Redesigning a three-helix minibinder against a NIPSNAP domain

The target is a NIPSNAP domain-containing protein from Acidimicrobiia, possibly one domain of a longer chain. Structures and binding outcomes alike are computer predictions here, not laboratory measurements.

Target sequence: MSHLYEFRDYHFNGDFDAYKEWWKEGLAVLGARMDVLGVWFDCGIPARISGADPMPLPHGSANVTWVIRWDDLAQRDQTWEALQDNEEWIACAERHPGFEGYQHMSVRFLEQL

The binder is a 76-residue minibinder built from three helices, and it began as this sequence.

Starting design: NSSELYKKVIDEFKKLVKDNKDLPQEEFKAKAKKILEKFLKKAEEIGDEKLARKLKVAYKFFIYFGRVEAYDFLVQ

Predicted structure:
């Protein structure tokens, strides 16, 4: 069975410790509804880039990456749409440490070899 | 009803992005806030607290991601 993989890359420059703590709740709420393969945070080792940076930012490359596996785009869209009405998710989003911390967000839709 | 109001808000936010891609951020935020306030008032008029919370959350995502595609990620 072929799957769709959604790679979400963010650069968050707000309170990073609070953001990591929030992600414990966010992962629990999101993971109950979608197949989250992992969430990864910058560990302080400088990025190594060869060639042009395709998304130059004042603060460098993404410092949070998370990945979701889907059956297809329709499942992905329906699941995200349903989250808009989900009270657990709405409450979780309200506790987020500050949306103003997001400097960049990108989403890629990939297939597995 | 509440579902139709939410869709109208999302459509107005999408139109704002489409029509104002080069607008300075503070001016963009001000226009988006007017849309939010209009629909929060409507949510209050019908007593729909859940809709009001949804609109506030959607506004936060729209302000910080909406010009690129954040709304498509969060509402689609």
């Amino acid at each position: 069975m072929s799957h769709l993989y959604e790679f979400r890359d963010y650069h968050f420059n707000g309170d990073f410790d609070a953001y990591k703590e929030w992600w414990k709740e966010g992962l629990a709420v999101l993971g109950a509804r979608m197949d989250v393969l992992g969430v990864w945070f910058d560990c302080g080792i400088p990025a190594r880039i060869s060639g042009a940076d395709p998304m130059p930012l004042p603060h460098g490359s993404a410092n949070v990456t998370w990945v979701i596996r889907w059956d297809d785009l329709a499942q992905r869209d329906q699941t995200w749409e349903a989250l808009q009405d989900n009270e657990e998710w709405i409450a979780c989003a309200e506790r987020h440490p500050g949306f103003e911390g997001y400097q960049h967000m990108s989403v890629r839709f990939l297939e597995q070899l | 009803n509440s579902s139709e109001l939410y869709k109208k808000v999302i459509d107005e936010f999408k139109k704002l992005v489409k029509d104002n891609k080069d607008l300075p951020q503070e001016e963009f935020k001000a226009k988006a806030k007017k849309i939010l306030e209009k629909f929060l008032k409507k949510a209050e008029e019908i007593g729909d607290e859940k809709l009001a919370r949804k609109l506030k959350v959607a506004y936060k995502f729209f302000i910080y991601f909406g010009r690129v595609e954040a709304y498509d990620f969060l509402v689609q």

In the starting model, helix 3 of the binder lay along the target and supplied most of the contacts. At one end, the binder's K50, R53 and K54 faced the target's acidic D85, E87 and E94, with I90 among them. Further along, V57 met A93, while K60, F61, Y64 and F65 gathered around F99, and F65 also reached Y102 and M105. From helix 1, Y6 hydrogen-bonded to Q84. In the C-terminal tail, F73 touched M105 and V107, and V75 touched Q84.

The L74G variant, set against the starting design, was a far stronger predicted binder of the target, and it became the running best. Position 74 sits in the binder's C-terminal loop, where both the old leucine and the new glycine made only marginal contact with Q84. The visible change was elsewhere: the pose shifted, and F61 on helix 3 gained contacts with W89 and A93. Glycine is small and flexible, so it may have let the tail settle differently, but the local contacts don't explain so large a gain.

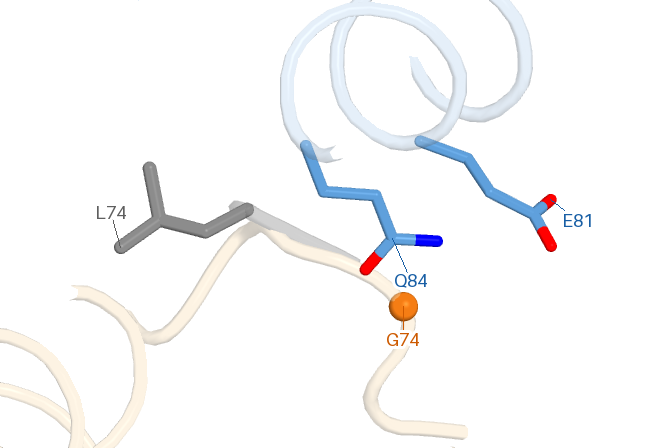
Close-up of L74G with the target's E81 and Q84, the old binder laid onto the new pose; the old side chain is gray, the new one orange and the target's residues blue. Each close-up shows one of several predicted models, with close polar atoms joined by dashes; the text follows the consensus of the predictions, so the two can differ.

Y6L, E69D and V75G, made together within the binding region, were predicted to favor binding to the target, a plain gain that made this design the new running best. On helix 1, Y6 gave up its hydrogen bond to Q84, and L6 rested against D85 instead. On helix 3, E69 had no steady partner, whereas D69 formed salt bridges with R8 and R76 despite lying near the like-charged E6. G75, like V75 before it, had no steady contact. K50 and R53 lost some contacts as the pose shifted, while S3 and I10 gained some. The new acid-to-arginine pairing is a plausible reason for the gain, though the trio can't be separated.

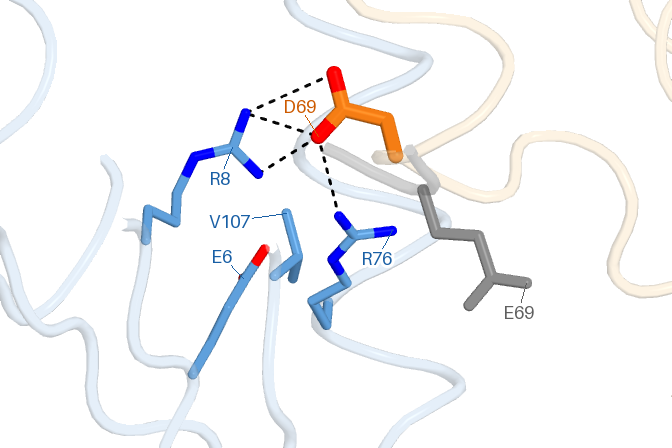
Close-up of E69D with the target's E6, R8, R76 and V107, the old binder laid onto the new pose.

Predicted affinity class for V57L, A58Y and F65I, all on helix 3: severely compromised, so the running best stayed in place. L57 kept V57's contacts with I90 and A93 and added F99, and Y58 gained a side-chain hydrogen bond to the backbone of Q84. I65 kept F99, Y102 and M105 but lost Y10. Meanwhile helix 1 lost the contacts of S3 and L6 with D85, and that of I10 with E81. The bulky tyrosine at 58 may have cost more in displaced neighbors than it gained locally, but the three replacements weren't tested apart.

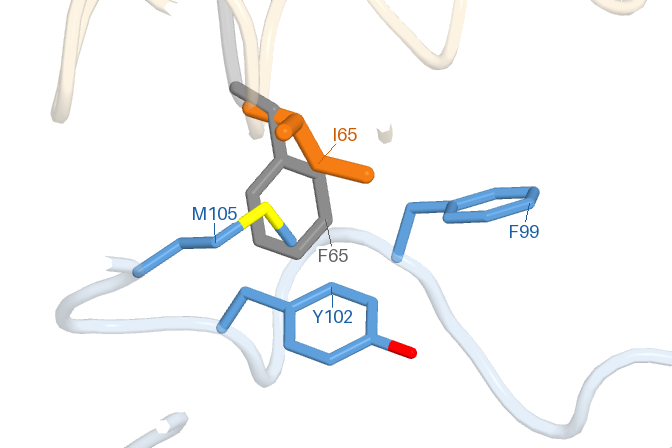
Close-up of F65I with the target's F99, Y102 and M105, the old binder laid onto the new pose.

The model said that S3K, K21P and E49T together strengthened the interface with the target, again by a plain margin, and the design became the running best. The contacts alone would not suggest it. On helix 1, S3 had hydrogen-bonded to D85, and K3 made only slight contact there. Position 21, in a loop, and position 49, on helix 3, had no steady target contact before or after. S3K adds a positive charge and E49T removes a negative one, which may suit the acidic surface nearby, but that is only an inference.

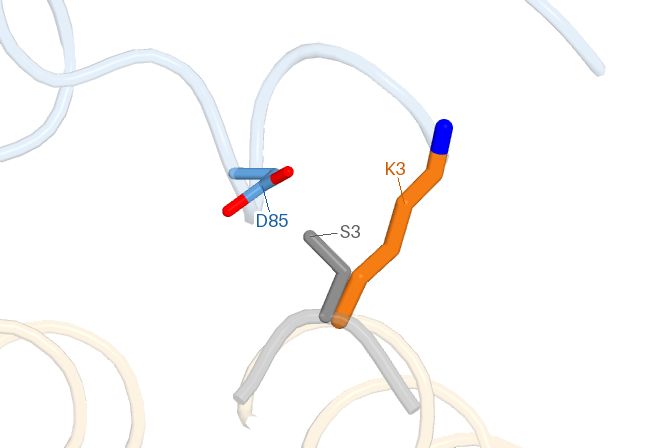
Close-up of S3K with the target's D85.

The L5I, K14R and D72A variant, set against the running best, was predicted to be an equivalent binder of the target, and it was not carried forward. L5 and I5, on helix 1, both lacked a steady target contact. R14 kept the salt bridge that K14 made with E81, as expected when one positive side chain replaces another. In the C-terminal loop, A72 came to rest on W80, where D72 had no steady partner, and F73 gained contact with Q84. These additions brought no predicted benefit.

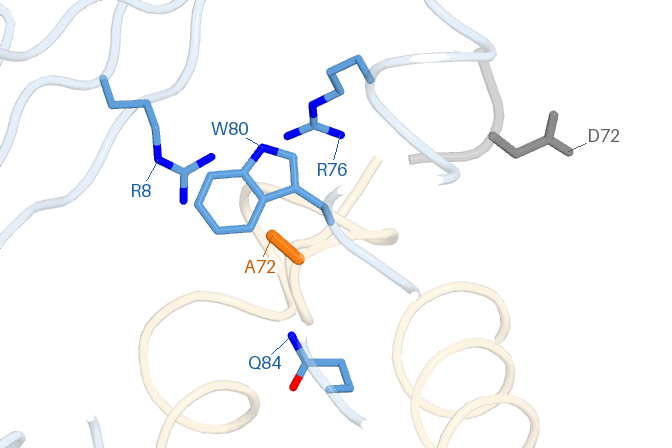
Close-up of D72A with the target's R8, R76, W80 and Q84, the old binder laid onto the new pose.

K54M, A58L and V68I, three helix 3 replacements within the binding region, were predicted to disfavor binding to the target, and the running best was kept. M54 still lay against D85 and I90 but could not form K54's salt bridge with D85. L58 gained contact with Q84, and I68 exchanged S106 for M105 while keeping V107. V57, though unchanged, lost A93. The missing charge at 54 is a reasonable suspect, since the other two positions kept or gained contacts.

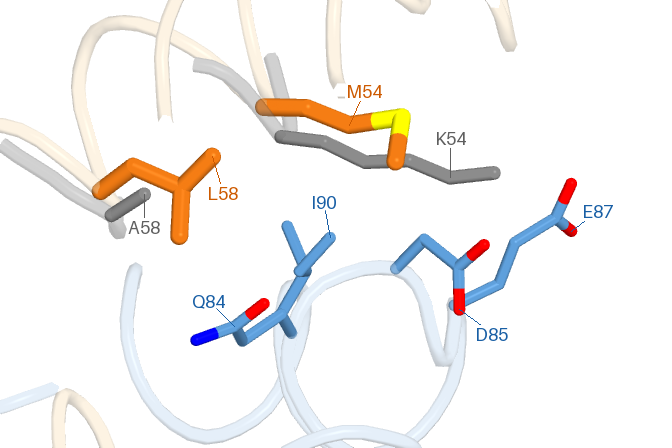
Close-up of K54M and A58L with the target's Q84, D85, E87 and I90.

Predicted affinity class for K54F, Y64E and V68T: severely compromised, and the design was set aside. F54 touched Q84 and I90 but lost the salt bridge with D85. E64 kept F99 and E100, and hydrogen-bonded to the backbone of F99, yet it lost Y102 and placed a negative charge beside the negative E100. T68 lost V68's contacts with S106 and V107. The pose shifted, and F61 exchanged W89 and A93 for M105. Charge is a likely part of the problem, lost at 54 and repelled at 64.

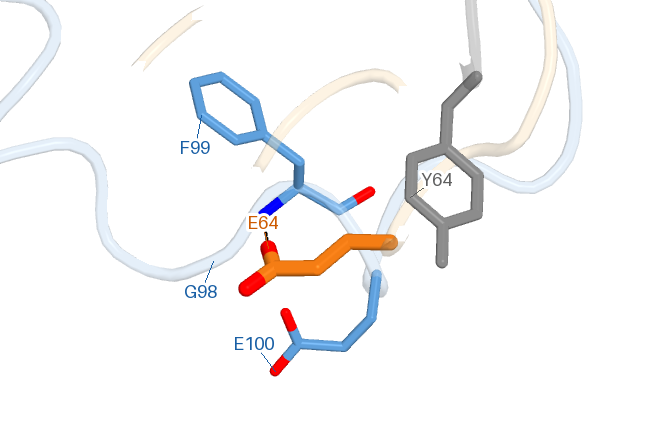
Close-up of Y64E with the target's G98, F99 and E100, the old binder laid onto the new pose.

The model said that K50E, K54R and V57A together greatly weakened the interface with the target, and the running best was unchanged. K50 had paired with E87, and E50 had no steady contact. R54 picked up E87 but gave up D85. A57 was left with only faint contact to I90, A93 and E94, all of which V57 had held firmly. D69 also lost its salt bridge with R76. A glutamate facing an acidic surface is the plainest liability here, though the smaller A57 may have contributed.

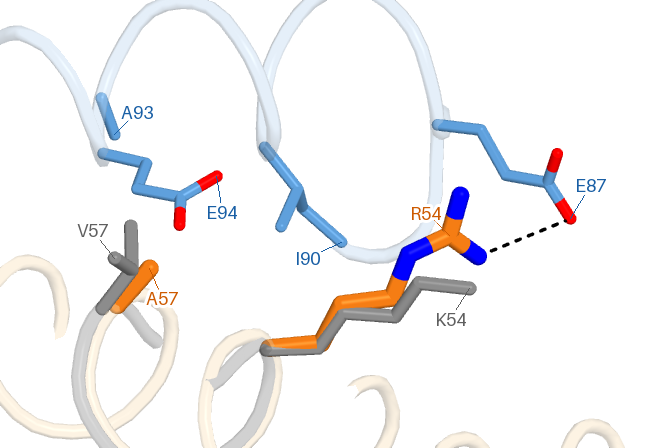
Close-up of K54R and V57A with the target's E87, I90, A93 and E94, the old binder laid onto the new pose.

The I10K, F61K and D69N variant, set against the running best, was a far weaker predicted binder of the target, and it was dropped. On helix 1, K10 exchanged I10's contact with Q84 for a salt bridge with D85. On helix 3, K61 kept F99 but lost W89 and A93, and N69 lost the salt bridges with R8 and R76. The new ion pair evidently did not compensate. Lysine is a poor substitute for phenylalanine among nonpolar side chains, which may explain part of the loss.

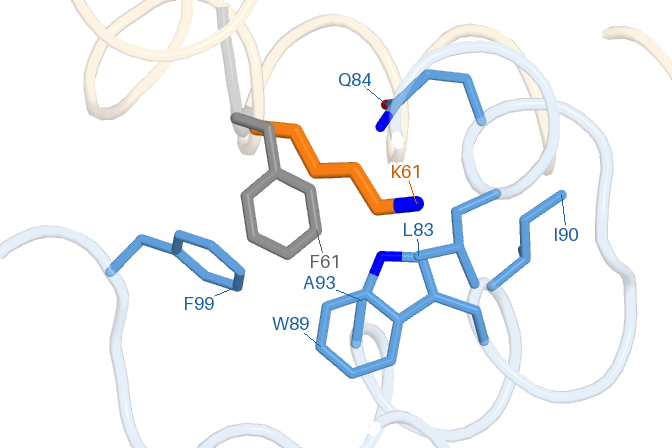
Close-up of F61K with the target's L83, Q84, W89, I90, A93 and F99.

K14N, K50R and K54R within the binding region were predicted to disfavor binding to the target strongly, so the running best stood. N14, on helix 1, lost the salt bridge with E81. On helix 3, R50 had only weak contact with E87, where K50 had formed a salt bridge. R54 did well on paper, bridging both D85 and E87 while still covering I90. The larger arginine at 54 may have competed with position 50 for E87, but the loss can't be assigned to one replacement.

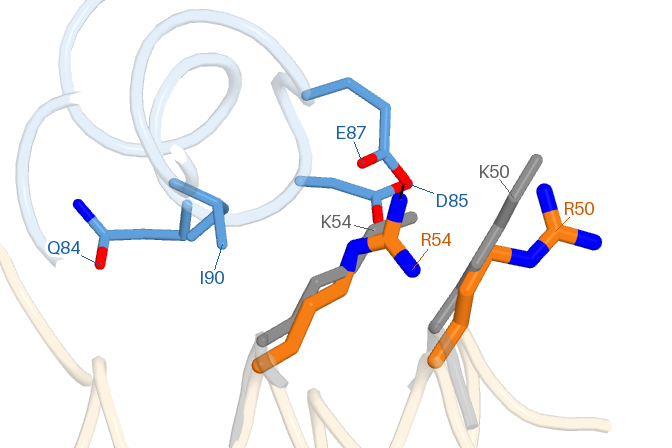
Close-up of K54R and K50R with the target's Q84, D85, E87 and I90.

Predicted affinity class for L6I, Y64R and D69E: severely compromised, with nothing carried forward. I6 lost L6's contact with D85. R64 hydrogen-bonded to the backbone of Y102 and Q103 and stayed near E100, but it no longer covered F99. E69 lost both salt bridges that D69 made, with R8 and R76. The pose shifted, and K50 turned from E87 to D85 and I90. Losing an aromatic side chain over F99 is one likely cost, and losing the arginine pairing may be another.

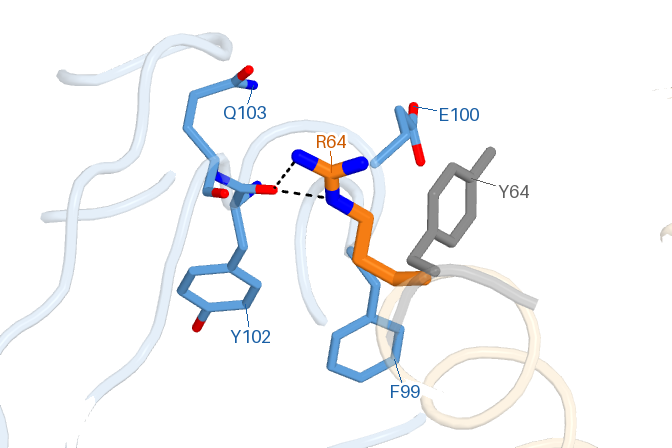
Close-up of Y64R with the target's F99, E100, Y102 and Q103, the old binder laid onto the new pose.

The model said that L6F, Y64F and F65L together greatly weakened the interface with the target, and the running best remained. F6 had no steady contact. F64 kept F99 and E100 but lost Y102, and L65 kept Y102 and M105 but lost Y10. K50 gave up E87 as the pose shifted, while R53 gained a salt bridge with it. F64 differs from Y64 only by a hydroxyl group, so that polar group may matter, although the other two changes could equally be responsible.

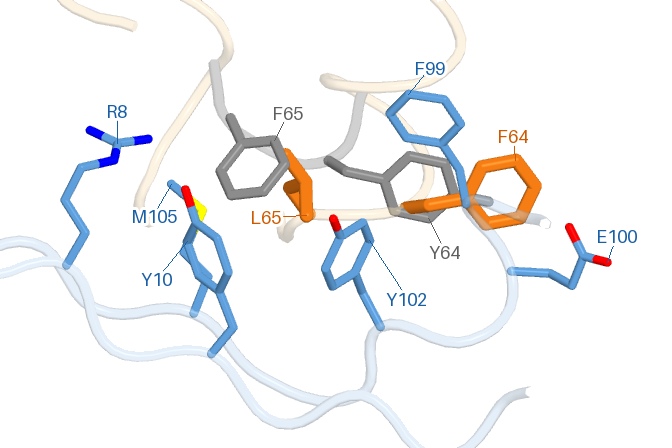
Close-up of Y64F and F65L with the target's R8, Y10, F99, E100, Y102 and M105.

The K54G, V57M and F65N variant, set against the running best, was a far weaker predicted binder of the target, and it was rejected. The model found no reliable placement for it, so its contacts can't be read. What was at stake is clear: K54's salt bridge with D85, V57's contacts with I90, A93 and E94, and F65's with Y10, Y102 and M105. G54 has no side chain to reach the target, and N65 is polar where an aromatic ring had been, so losses at both ends of the helix are plausible.

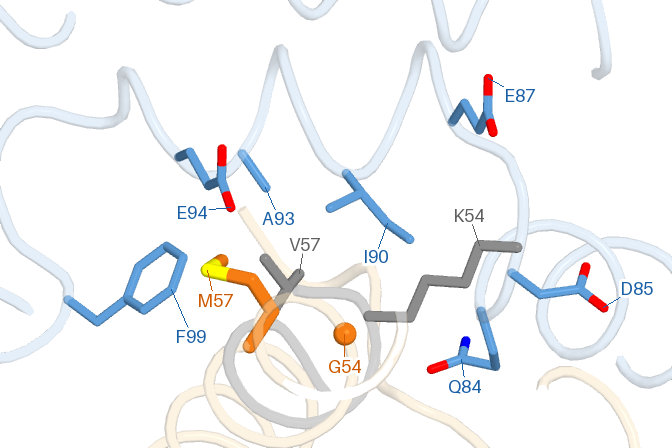
Close-up of V57M and K54G with the target's Q84, D85, E87, I90, A93, E94 and F99.

K54L, V57E and F61Y within the binding region were predicted to disfavor binding to the target strongly, and the running best was retained. L54 touched E87 and I90 but lost the salt bridge with D85. E57 put a negative charge beside E94 and lost I90 and A93. Y61 kept W89 and F99 but not A93. Exchanging a positive charge for a neutral side chain, and a neutral one for a negative, runs against an acidic surface, which probably explains much of the result.

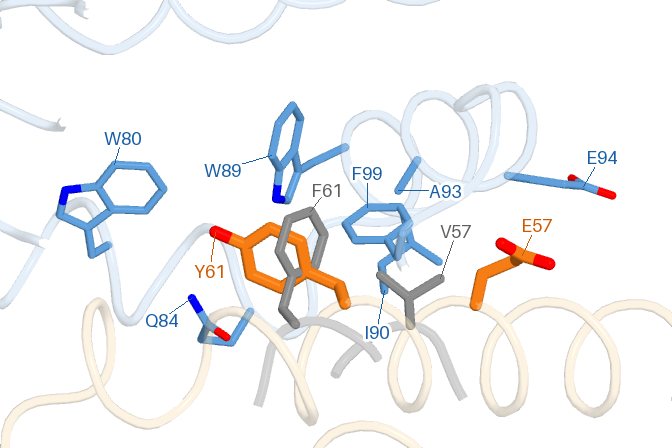
Close-up of F61Y and V57E with the target's W80, Q84, W89, I90, A93, E94 and F99.

Predicted affinity class for Y64L, F65L and D69E: severely compromised, leaving the running best as it was. L64 held only F99, losing E100 and Y102. L65 kept Y102 and M105 but lost Y10. E69 again had no steady contact in place of D69's salt bridges with R8 and R76. L6 gained Q84, which was small compensation. Leucine is greasy but not aromatic, and two such exchanges side by side may have thinned the contact with the target's own aromatic residues.

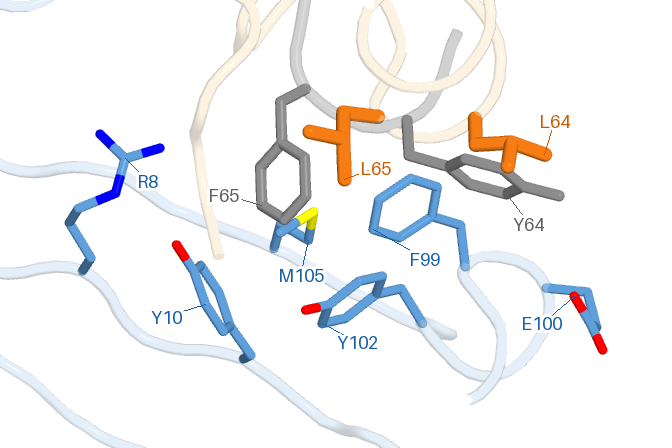
Close-up of F65L and Y64L with the target's R8, Y10, F99, E100, Y102 and M105.

The model said that F28L left the interface with the target intact, with predicted binding about the same, so the running best was not replaced. Position 28 is on helix 2, away from the target, and neither side chain had a steady contact there. D72 gained a salt bridge with R76, without visible benefit. One nonpolar side chain replaced another away from the interface, so a neutral result is unsurprising.

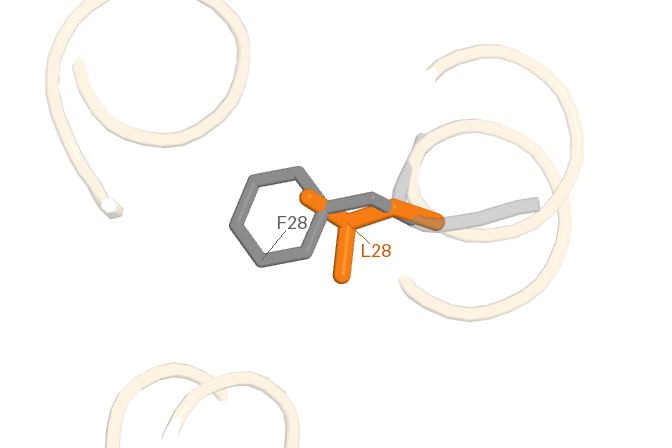
Close-up of F28L, with no target residue close enough to be drawn.

The R53Y variant, set against the running best, was a far weaker predicted binder of the target, and it was not adopted. R53, on helix 3, had formed a salt bridge with E94. Y53 can't replace that positive charge, and the model gave no reliable placement for the complex. Because this was a single replacement, the predicted loss belongs to position 53 itself.

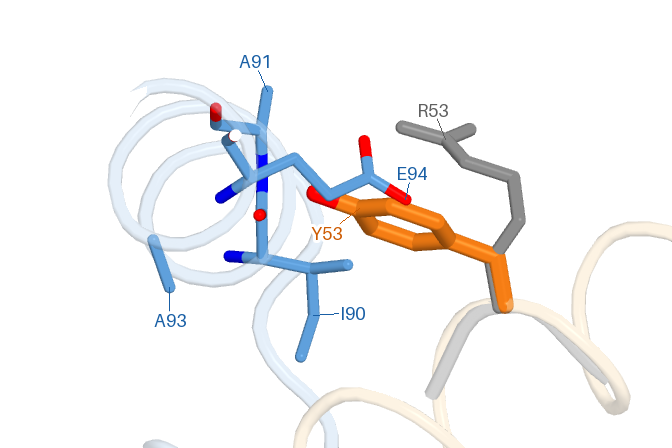
Close-up of R53Y with the target's I90, A91, A93 and E94, the variant laid onto the earlier design's pose.

K54N within the binding region was predicted to disfavor binding to the target, by a plain rather than a large margin, and the running best was kept. N54 still touched I90 but lost both the contact and the salt bridge with D85. R53 gained contacts with I90 and E94, while V57 lost A93. Asparagine is shorter than lysine and uncharged, which fits the loss, and here no other replacement clouds the reading.

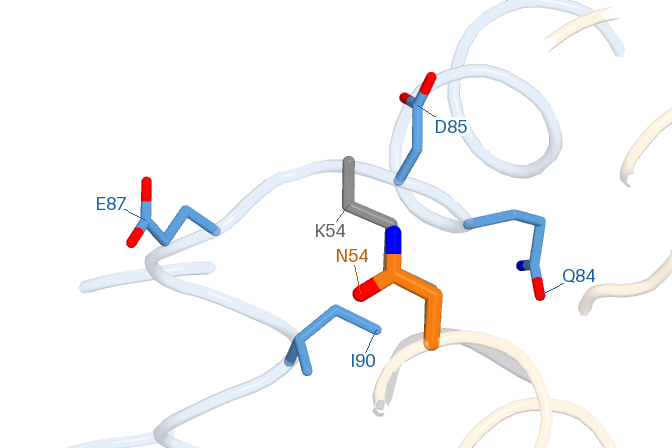
Close-up of K54N with the target's Q84, D85, E87 and I90.

The overall best was therefore the design that added S3K, K21P and E49T to L74G, Y6L, E69D and V75G. It was predicted to bind far better than the start, with a confidently modelled interface.

Final design: NSKELLKKVIDEFKKLVKDNPDLPQEEFKAKAKKILEKFLKKAEEIGDTKLARKLKVAYKFFIYFGRVDAYDFGGQ

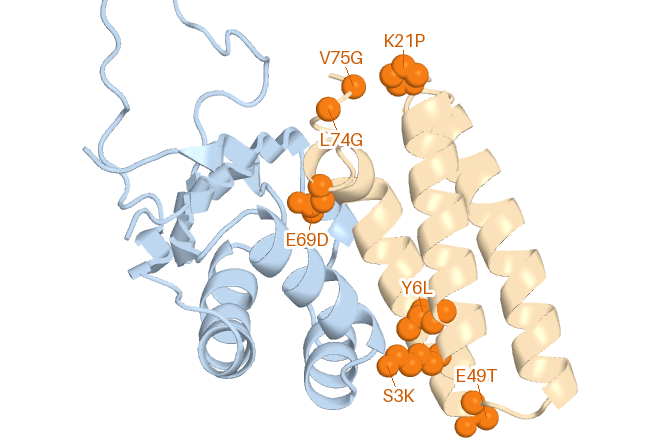
The whole final complex, with the target in pale blue, the binder in pale orange and the side chains that differ from the start as orange spheres.

The predictions favor a binder whose third helix matches two different stretches of this target. Against the acidic stretch of E81, D85, E87 and E94, they favor positive side chains at 14, 50, 53 and 54. The evidence is firmest at 53 and 54, where single replacements by neutral residues lost predicted binding. At 54 every alternative tried fell short, including arginine, though arginine was only tested in company. At 14, arginine was tolerated within a neutral trio. Acidic residues facing this stretch are best avoided, as E50 and E57 both appeared in much weaker designs.

Beyond it, the predictions favor a mid-sized nonpolar residue at 57, against I90 and A93, and aromatic ones at 61, 64 and 65, around W89, F99, Y102 and M105. Tyrosine looks preferable to phenylalanine at 64, and phenylalanine to tyrosine at 61, but all these positions were changed only in groups, so the preferences are provisional. Valine at 68 has similarly tentative support. At 69, aspartate reached R8 and R76 where glutamate found no steady contact, again only in grouped tests. Glycine at 74 has the clearest support of any gain, although its contacts don't say why. Position 28, away from the target, appears free to vary between phenylalanine and leucine. Several weaker designs gained new contacts, so a new contact is worth little if it costs a charge pair or an aromatic contact already in place.